A phenylalanine on a loop, flanked by threonine and proline, offers a broad nonpolar face at this site on the UPF0173 metal-dependent hydrolase Rsph17025_2229 from Cereibacter sphaeroides. The binder is a 122-residue nanobody. All structures and outcomes here are computed, not measured, and may be mistaken.

Target sequence: MKITWLGHSGFRIEIEEAVLLVDPWLSGNPMFPIERRDEAIAGATHILLTHGHGDHSGDAVAIASELGLPIVGIYDLVTWLQSRDGVDGIGFNKGGTVTLDGARVTMVHATHSSSIMGEAGPVYTGTESGYMIAGEGHVIYASGDTDIMADMGWMGEYHRPDIGILAAGGHFTMDMKRAAFAARKYFDFRTVIPCHYRTFPLLEQSAEALRQGLPGVEVLEPEVLEPITI

Starting nanobody: EVQLVESGGGVVQPGGSLRLSCAASGFTIDNYILYWYRQAAGIERELIASIAGEEMINYVDSVKGRFTISRDNSENTMYLQMNSLRAEDTGLYYCASMSFRDIGYYGLPNYWGQGTLVTVSS

Structure prediction before any mutation:
């Protein structure tokens, strides 16, 4: 299994026979080296969206059209993209599980908002989500954009994720201290990868508070396009 | 009213230098990602450099080592220092900006300047 950070909240996850592009924002992302785009998307099998905001969904349609990939996500968002852009889609909802080339992907709760920017302003695209991605004896919790929420308690107990990809940049999501608190309280992660930070000046610029809040947990801050092998 | 105004374009010989400026009004640039794009004839507008914070600076390979992006928050202005200019650097140069609260469709900037022309000719 390989996890490759694409910057911000974007990840390439190679698990089972799936190559998932989670929340791909590349062209406008100041962290992403655009000349290496073909390398980043090569062999991708699915695009997985947590919600519609442009810093998560920005390159989804372009990649899906170019490579002939389905966009996987909440029903309303996927249906809207299918109708407007003609892409293939796999729409489902909270509590649902889809199998993507052997990887089991379950949509879970997040507390945020979800829209796509249209010509006349934002268009609501259904609720925001996180994911439990299961395969190869691991469960990855990809939080999406969220605050701490009581549902993390039963989600942690039921799904038992050992890897957390946590939005921890603050302002619109948990910050590093809140992510550390949630991870300690509700989960038993072996590994945590922070995301959604450094990209804008307003966001947290360092994961040090997360590291200090998670003794005994391996906090990984990979370089963009340098894979972590698990 | 939000505006971005580029200046500093002109005609220069190969190997020469230019400094472009992008003055912002109607907002403060402190919490924005700032971008330089260029458009050569017959080519789509392409990103060439971005700056979000002091350590969050990215360049495309074709300009790396020759161009330097910078910002001065106190003057509400972004700059592009262009050294060792080549004929292929000829084009219309745009500044653009995006805040976390105002992300455009496809994750691209919502605010754009009108462009300043750079011509590199012998």
């Amino acid at each position: 299994m390989k996890i490759t950070w694409l910057g911000h909240s974007g990840f390439r996850i190679e698990i089972e026979e799936a190559v998932l592009l989670v929340d791909p924002w590349l062209s406008g992302n100041p962290m992403f080296p655009i000349e290496r785009r073909d390398e980043a998307i090569a062999g991708a099998t699915h695009i997985l969206l947590t919600h519609g905001h442009g810093d998560h969904s920005g390159d989804a349609v372009a990649i899906a059209s170019e490579l002939g990939l389905p966009i996987v996500g909440i029903y309303d968002l996927v249906t809207w993209l299918q109708s407007r852009d003609g892409v293939d889609g796999i729409g489902f909802n909270k509590g649902g599980t889809v199998t993507l080339d052997g990887a089991r992907v379950t949509m879970v709760h997040a507390t945020h908002s979800s829209s796509i920017m249209g010509e006349a302003g934002p268009v609501y695209t259904g609720t925001e989500s996180g994911y439990m991605i299961a395969g190869e004896g691991h469960v990855i919790y990809a939080s999406g954009d969220t605050d701490i929420m009581a549902d993390m308690g039963w989600m942690g107990e039921y799904h038992r994720p050992d890897i957390g990809i946590l939005a921890a940049g603050g302002h619109f999501t948990m910050d590093m201290k809140r992510a550390a608190f949630a991870a300690r309280k509700y989960f038993d992660f072996r590994t945590v990868i922070p995301c959604h930070y450094r990209t804008f000046p307003l966001l947290e610029q360092s994961a040090e508070a997360l590291r200090q809040g998670l003794p005994g947990v391996e906090v990984l801050e990979p370089e963009v396009l340098e894979p972590i092998t698990i | 009213e939000v505006q971005l105004v580029e200046s500093g374009g002109g005609v220069v010989q190969p190997g020469g230098s230019l400094r472009l400026s992008c003055a912002a009004s109607g907002f403060t640039i402190d919490n924005y990602i700032l971008y330089w794009y260029r458009q050569a004839a017959g080519i789509e507008r392409e990103l060439i450099a971005s700056i979000a914070g002091e350590e969050m600076i990215n360049y495309v390979d074709s300009v790396k080592g020759r161009f330097t992006i910078s910002r001065d928050n106190s003057e509400n202005t972004m700059y592009l220092q262009m050294n060792s200019l080549r004929a292929e650097d000829t084009g219309l140069y745009y500044c653009a900006s995006m805040s976390f609260r105002d992300i455009g469709y496809y994750g691209l900037p919502n605010y754009w300047g009108q462009g300043t022309l750079v011509t590199v000719s012998s």

Numbering is sequential along each chain, with no antibody scheme. That phenylalanine is target Phe200, met by the binder's Ile33 in CDR1 and Phe100 in CDR3. CDR3 also reaches target Trp25, Gly54 and Asp55, while Met56 in CDR2 rests on target Pro30, Met31 and Arg198. Each variant is compared with the parent, the best design so far.

Changing Met56 to Val and Gly107 to Glu gives a variant that underperforms in silico. The shorter valine no longer reaches target Arg198. In CDR3, Glu107 keeps the backbone hydrogen bond to target Trp25 and adds contact with Gly54 and Gly58, but the pose shifts and binder Ile33 leaves target Phe200. Either change could be responsible.

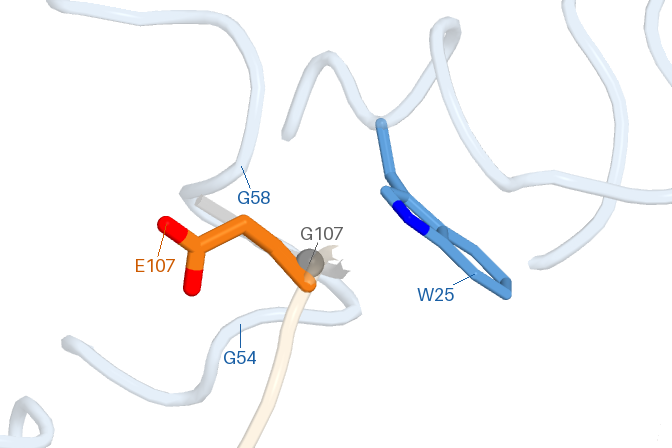
Gly107 to Glu, with the old residue gray, the new one orange, and target Trp25, Gly54 and Gly58 blue. Dashes in these pictures mark polar contacts in a single prediction; only those that persist from model to model count as bonds in the text.

With Ala52 to Tyr in CDR2 and Ser99 to Val in CDR3, the design underperforms heavily in silico. Both original residues only graze the target, Ala52 at Pro30, Thr199 and Pro201, and Ser99 at Phe200. Crowding is plausible, but the variant has no reliable pose to inspect.

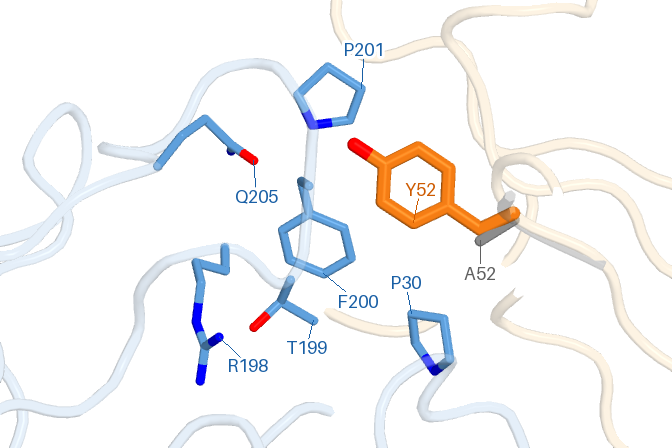
Ala52 to Tyr near target Pro30, Thr199 and Pro201, with the old binder laid onto the new pose.

Ser99 to Trp with Phe100 to Ser also underperforms in silico. The parent's Phe100 lies against target Asp55, Phe172, His196, Phe200 and Leu203, of which serine retains only Phe200. The tryptophan finds no lasting partner, so lost nonpolar packing is a likely cost.

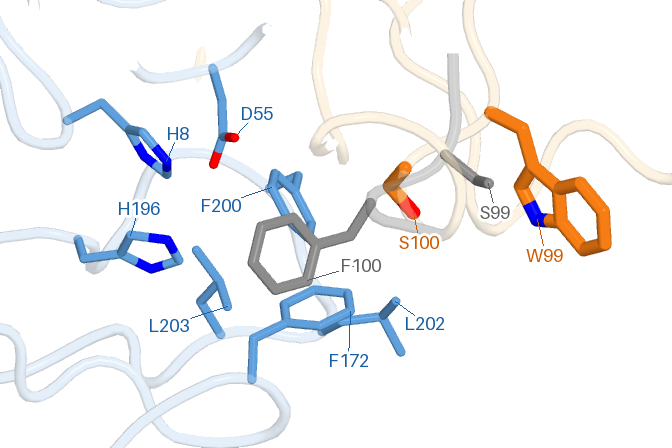
Ser99 to Trp and Phe100 to Ser, with target Phe172, His196, Phe200 and Leu203.

Pairing Phe100 to Tyr with Arg101 to Ser matches the parent in silico. Tyrosine keeps a ring against target Phe172 and Phe200 and trades its other contacts for Leu202. Binder Arg101 only skims target His171 and Phe172, so there may be little to lose by shortening it.

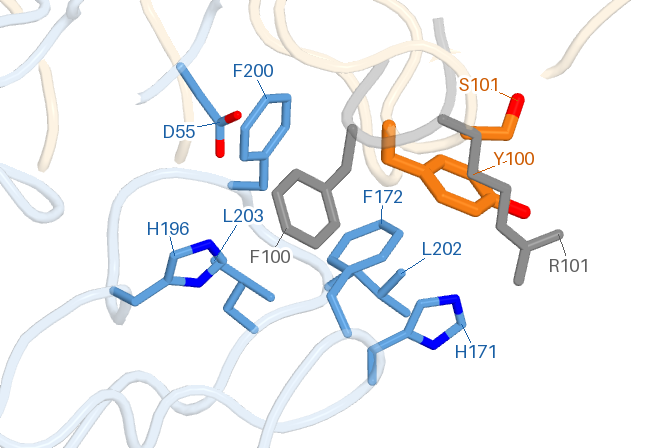
Phe100 to Tyr and Arg101 to Ser beside target His171, Phe172, Phe200 and Leu202.

On its own, Phe100 to Arg underperforms by a wide margin in silico. No dependable pose emerges to compare with the phenylalanine's packing. A charged group is costly to strip of water, and probably suits the largely nonpolar pocket around target Phe172 and Phe200 poorly, even with Asp55 nearby.

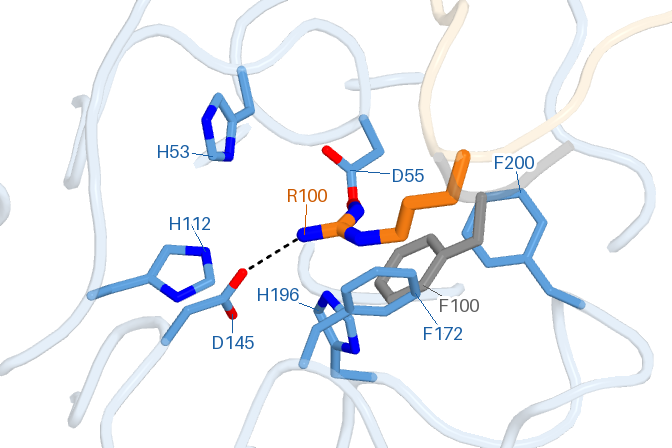
Phe100 to Arg among target Asp55, Phe172, His196 and Phe200.

The variant with Phe100 to Leu and Ile103 to Phe runs level with the parent in silico. Leucine keeps all the old partners except target His196, suggesting that a ring is optional here. Further along CDR3, Phe103 adds target Trp25 and Phe200 to Gly54 and Asp55. Binder Met98 and Gly107 both lose target Trp25, which may offset that gain.

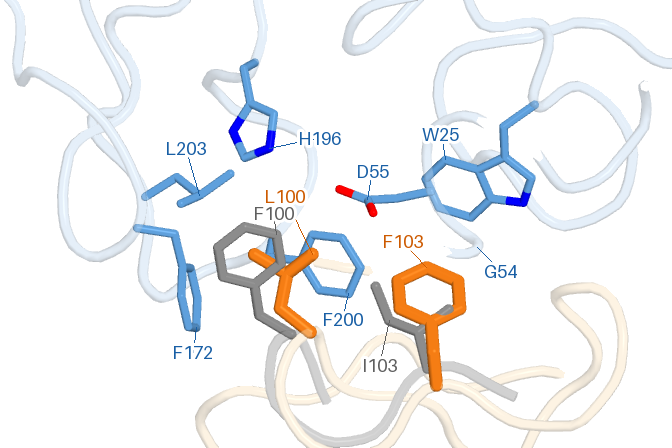
Phe100 to Leu and Ile103 to Phe, with target Trp25, Asp55, Phe172 and Phe200.

When Ile103 to Phe comes with Tyr106 to His, the design slightly underperforms in silico. Phe103 gains target Phe200 but gives up Gly54, while His106 settles against target Gly58 and Val61, which tyrosine only brushed. Binder Tyr105 exchanges packing with target Met117 for a hydrogen bond to Asp85. These mixed trades do not explain the small deficit.

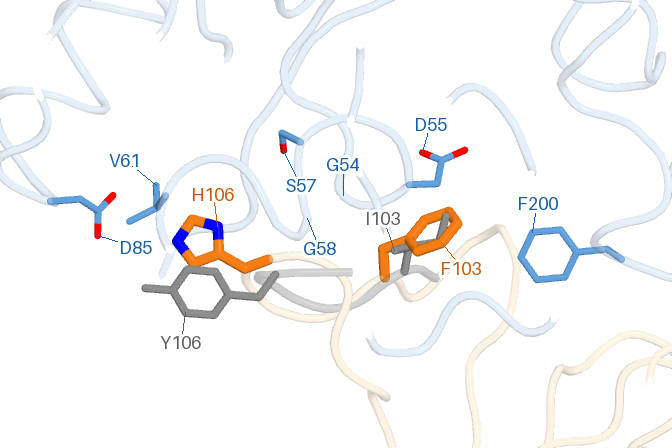
Ile103 to Phe and Tyr106 to His near target Asp55, Gly58, Val61 and Phe200.

Met56 to Ile makes little difference in silico. Isoleucine loses target Met31 but still spans Pro30 and Arg198, so a branched nonpolar side chain appears to serve about as well as flexible methionine.

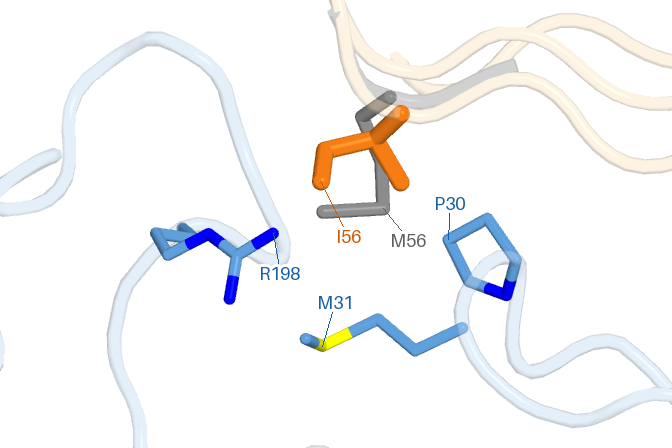
Met56 to Ile beside target Pro30, Met31 and Arg198.

Together, Met56 to Tyr and Phe100 to Trp underperform in silico. Tyr56 keeps methionine's partners and adds a hydrogen bond to target Arg198. Trp100 holds target Phe200 but swaps the rest, including Phe172, for His171 and Leu202. The indole may be too bulky, although binder Asn58 also loses its hydrogen bond to the backbone of target Phe32, and neither change is isolated.

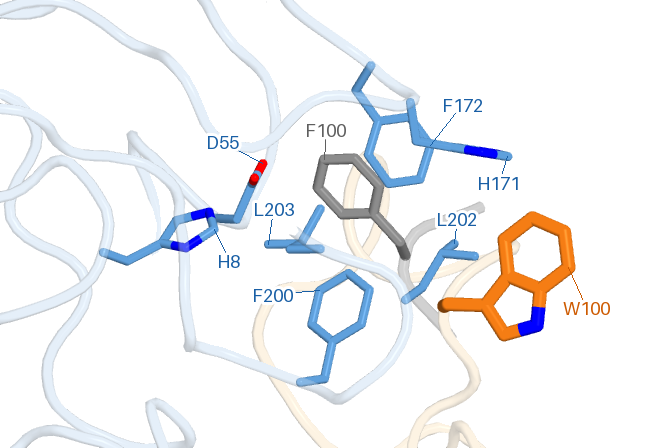
Phe100 to Trp, with target His171, Phe172, Phe200 and Leu202.

In CDR2, Gly53 to Tyr performs about like the parent in silico. Where glycine scarcely reaches target Pro201, tyrosine covers Phe200 and Pro201 and hydrogen bonds to Gln205 and the Arg198 backbone. The binder moves, however, separating its Ile33 from target Phe200 and its Met56 from target Arg198, so gains and losses may cancel.

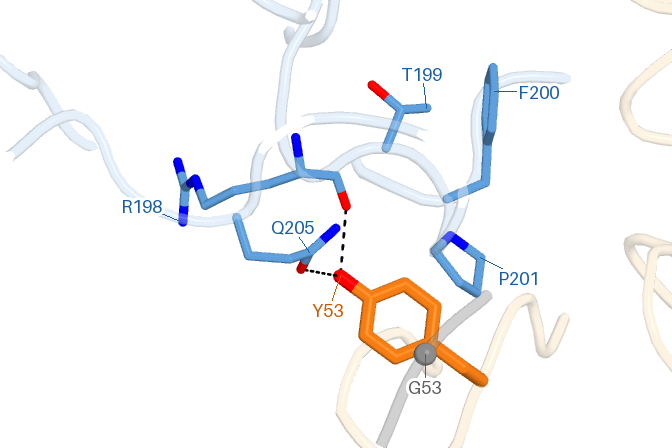
Gly53 to Tyr beside target Arg198, Phe200, Pro201 and Gln205.

A variant carrying Arg101 to Asp and Gly107 to Asp underperforms severely in silico. Position 101 stays at the fringe, while Asp107 loses the backbone hydrogen bond to target Trp25 and only grazes Met117. In the altered pose, binder Phe100 leaves target Phe172. A more negative CDR3 may be unwelcome near target Asp55, but the two changes cannot be separated.

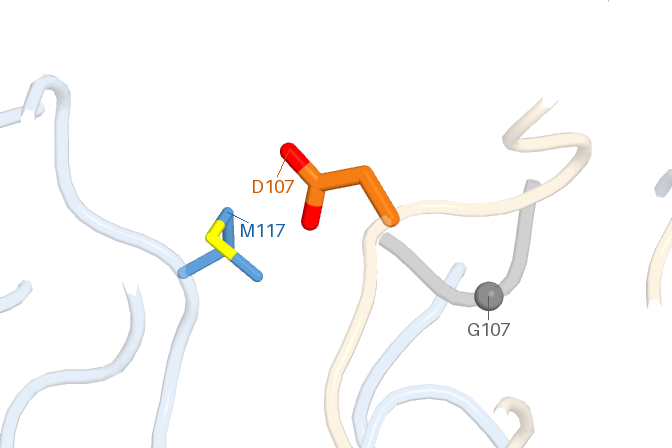
Gly107 to Asp near target Met117, with the old binder laid onto the new pose.

Met98 to Leu with Phe100 to Ile outperforms the parent in silico, and both changes carry forward. Their own contacts shrink and do not explain the gain: Leu98 only brushes target Trp25, and Ile100 keeps just target Phe172 and Phe200. CDR3 may instead sit better overall, since its Ile103 now meets target Trp25 and its Gly104 forms a backbone-to-backbone hydrogen bond with target Gly54.

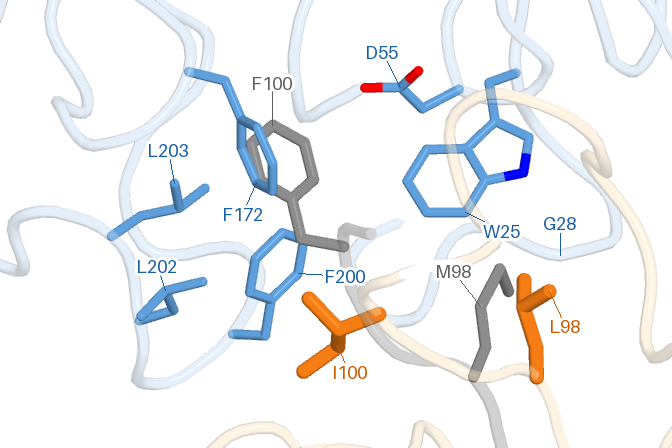
Met98 to Leu and Phe100 to Ile, with target Trp25, Phe172 and Phe200.

On this background, Gly53 to Thr outperforms in silico and joins the parent. Threonine turns a glancing approach to target Pro201 into steady packing, while binder Leu98 closes on target Trp25 and binder Ile100 reaches target Leu203. A compact side chain seems to fill the gap without the displacement seen with tyrosine.

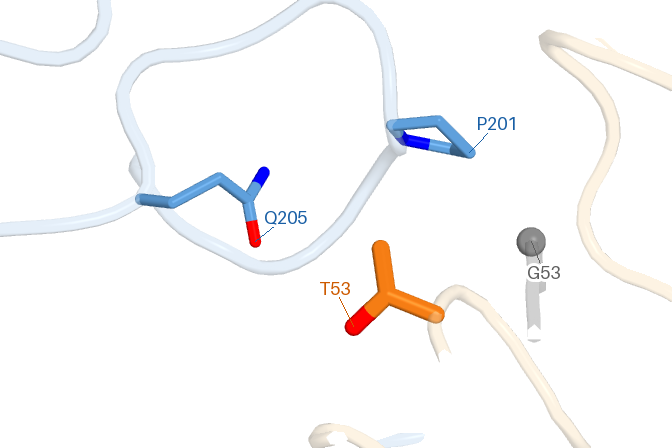
Gly53 to Thr beside target Pro201 and Gln205.

Changing Asn31 to Leu and Ile33 to Phe in CDR1 makes the design underperform sharply in silico. Leu31 finds no stable contact, whereas asparagine touched target Leu202 in the starting design. Phe33 keeps target Pro30 and Phe200 and adds Trp25, but the pose shifts and binder Met56 loses target Arg198. The larger ring may lever the surfaces out of register.

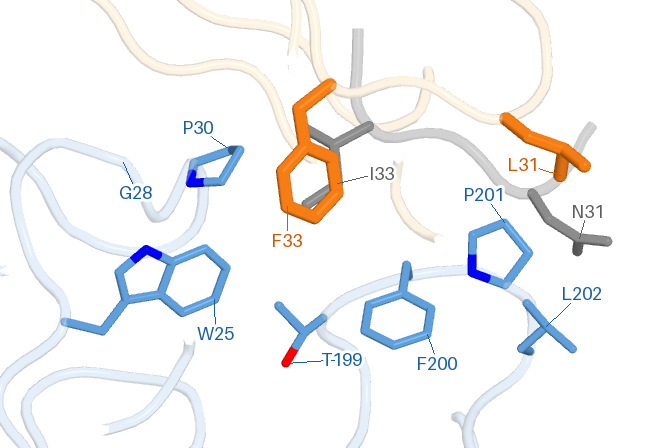
Asn31 to Leu and Ile33 to Phe, with target Trp25, Pro30, Phe200 and Leu202.

Tyr32 to Asp with Gly107 to Pro narrowly outperforms in silico and becomes the parent. Binder position 32, in CDR1, remains only marginally in touch with target Pro201. Pro107 preserves the backbone hydrogen bond to target Trp25 and fits against Gly54 and Gly58. Its ring may also stiffen CDR3, though either change could supply the gain.

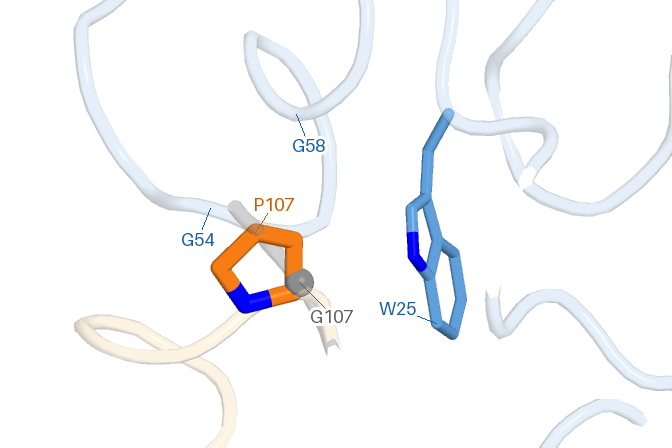
Gly107 to Pro beside target Trp25, Gly54 and Gly58.

With Met56 to Leu and Pro107 to Asp, the variant roughly ties in silico, and the parent stays. Leu56 loses target Arg198, while Asp107 retains proline's contacts despite lying near the like charge of target Asp59. An acid at 107 is therefore tolerated in this setting, so its charge alone is unlikely to explain the earlier losses.

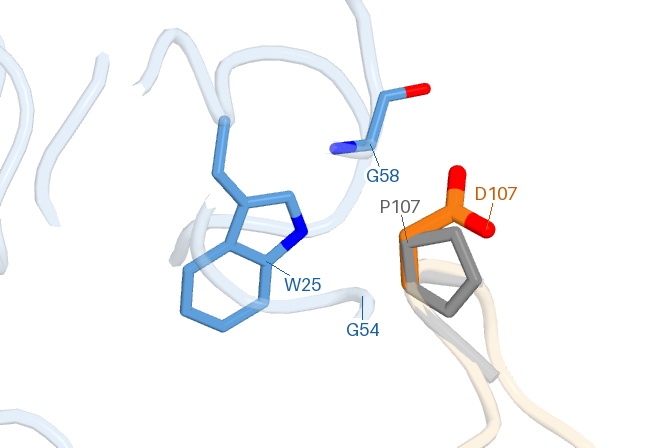
Pro107 to Asp beside target Trp25, Gly54 and Gly58.

The best design overall carries Tyr32 to Asp, Gly53 to Thr, Met98 to Leu, Phe100 to Ile and Gly107 to Pro. It far outperforms the start in silico, and its interface is predicted with confidence.

Final nanobody: EVQLVESGGGVVQPGGSLRLSCAASGFTIDNDILYWYRQAAGIERELIASIATEEMINYVDSVKGRFTISRDNSENTMYLQMNSLRAEDTGLYYCASLSIRDIGYYPLPNYWGQGTLVTVSS

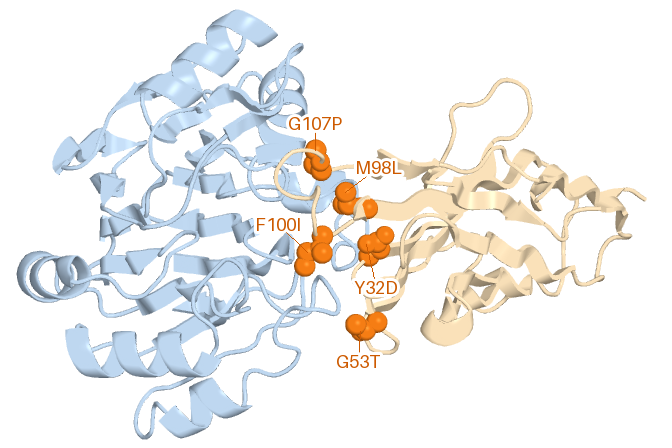
The final complex, with the target pale blue, the binder pale orange, and side chains that differ from the start as orange spheres.

The predictions favor moderately sized nonpolar side chains over the target's Trp25, Pro30, Phe172 and Phe200. At binder position 100 they favor isoleucine, tested together with leucine at 98, while phenylalanine, leucine and tyrosine also appear acceptable. Binder Ile33 and Ile103 share target Phe200, methionine or isoleucine at binder 56 covers target Pro30 and Arg198, and a compact threonine at binder 53 meets target Pro201, the only gain traced to a single change.

Around this core, the favored design hydrogen bonds to the target backbone through its Tyr35, Asn58 and Gly104, and to target Trp25 through the backbone of its Pro107. The clearest thing to avoid is arginine at 100. Paired changes also argue, less directly, against serine or tryptophan there, aromatic rings at 33 or 52, and acids at both 101 and 107. Added contacts are not enough in these predictions, since no variant that shifts the pose outperforms its parent.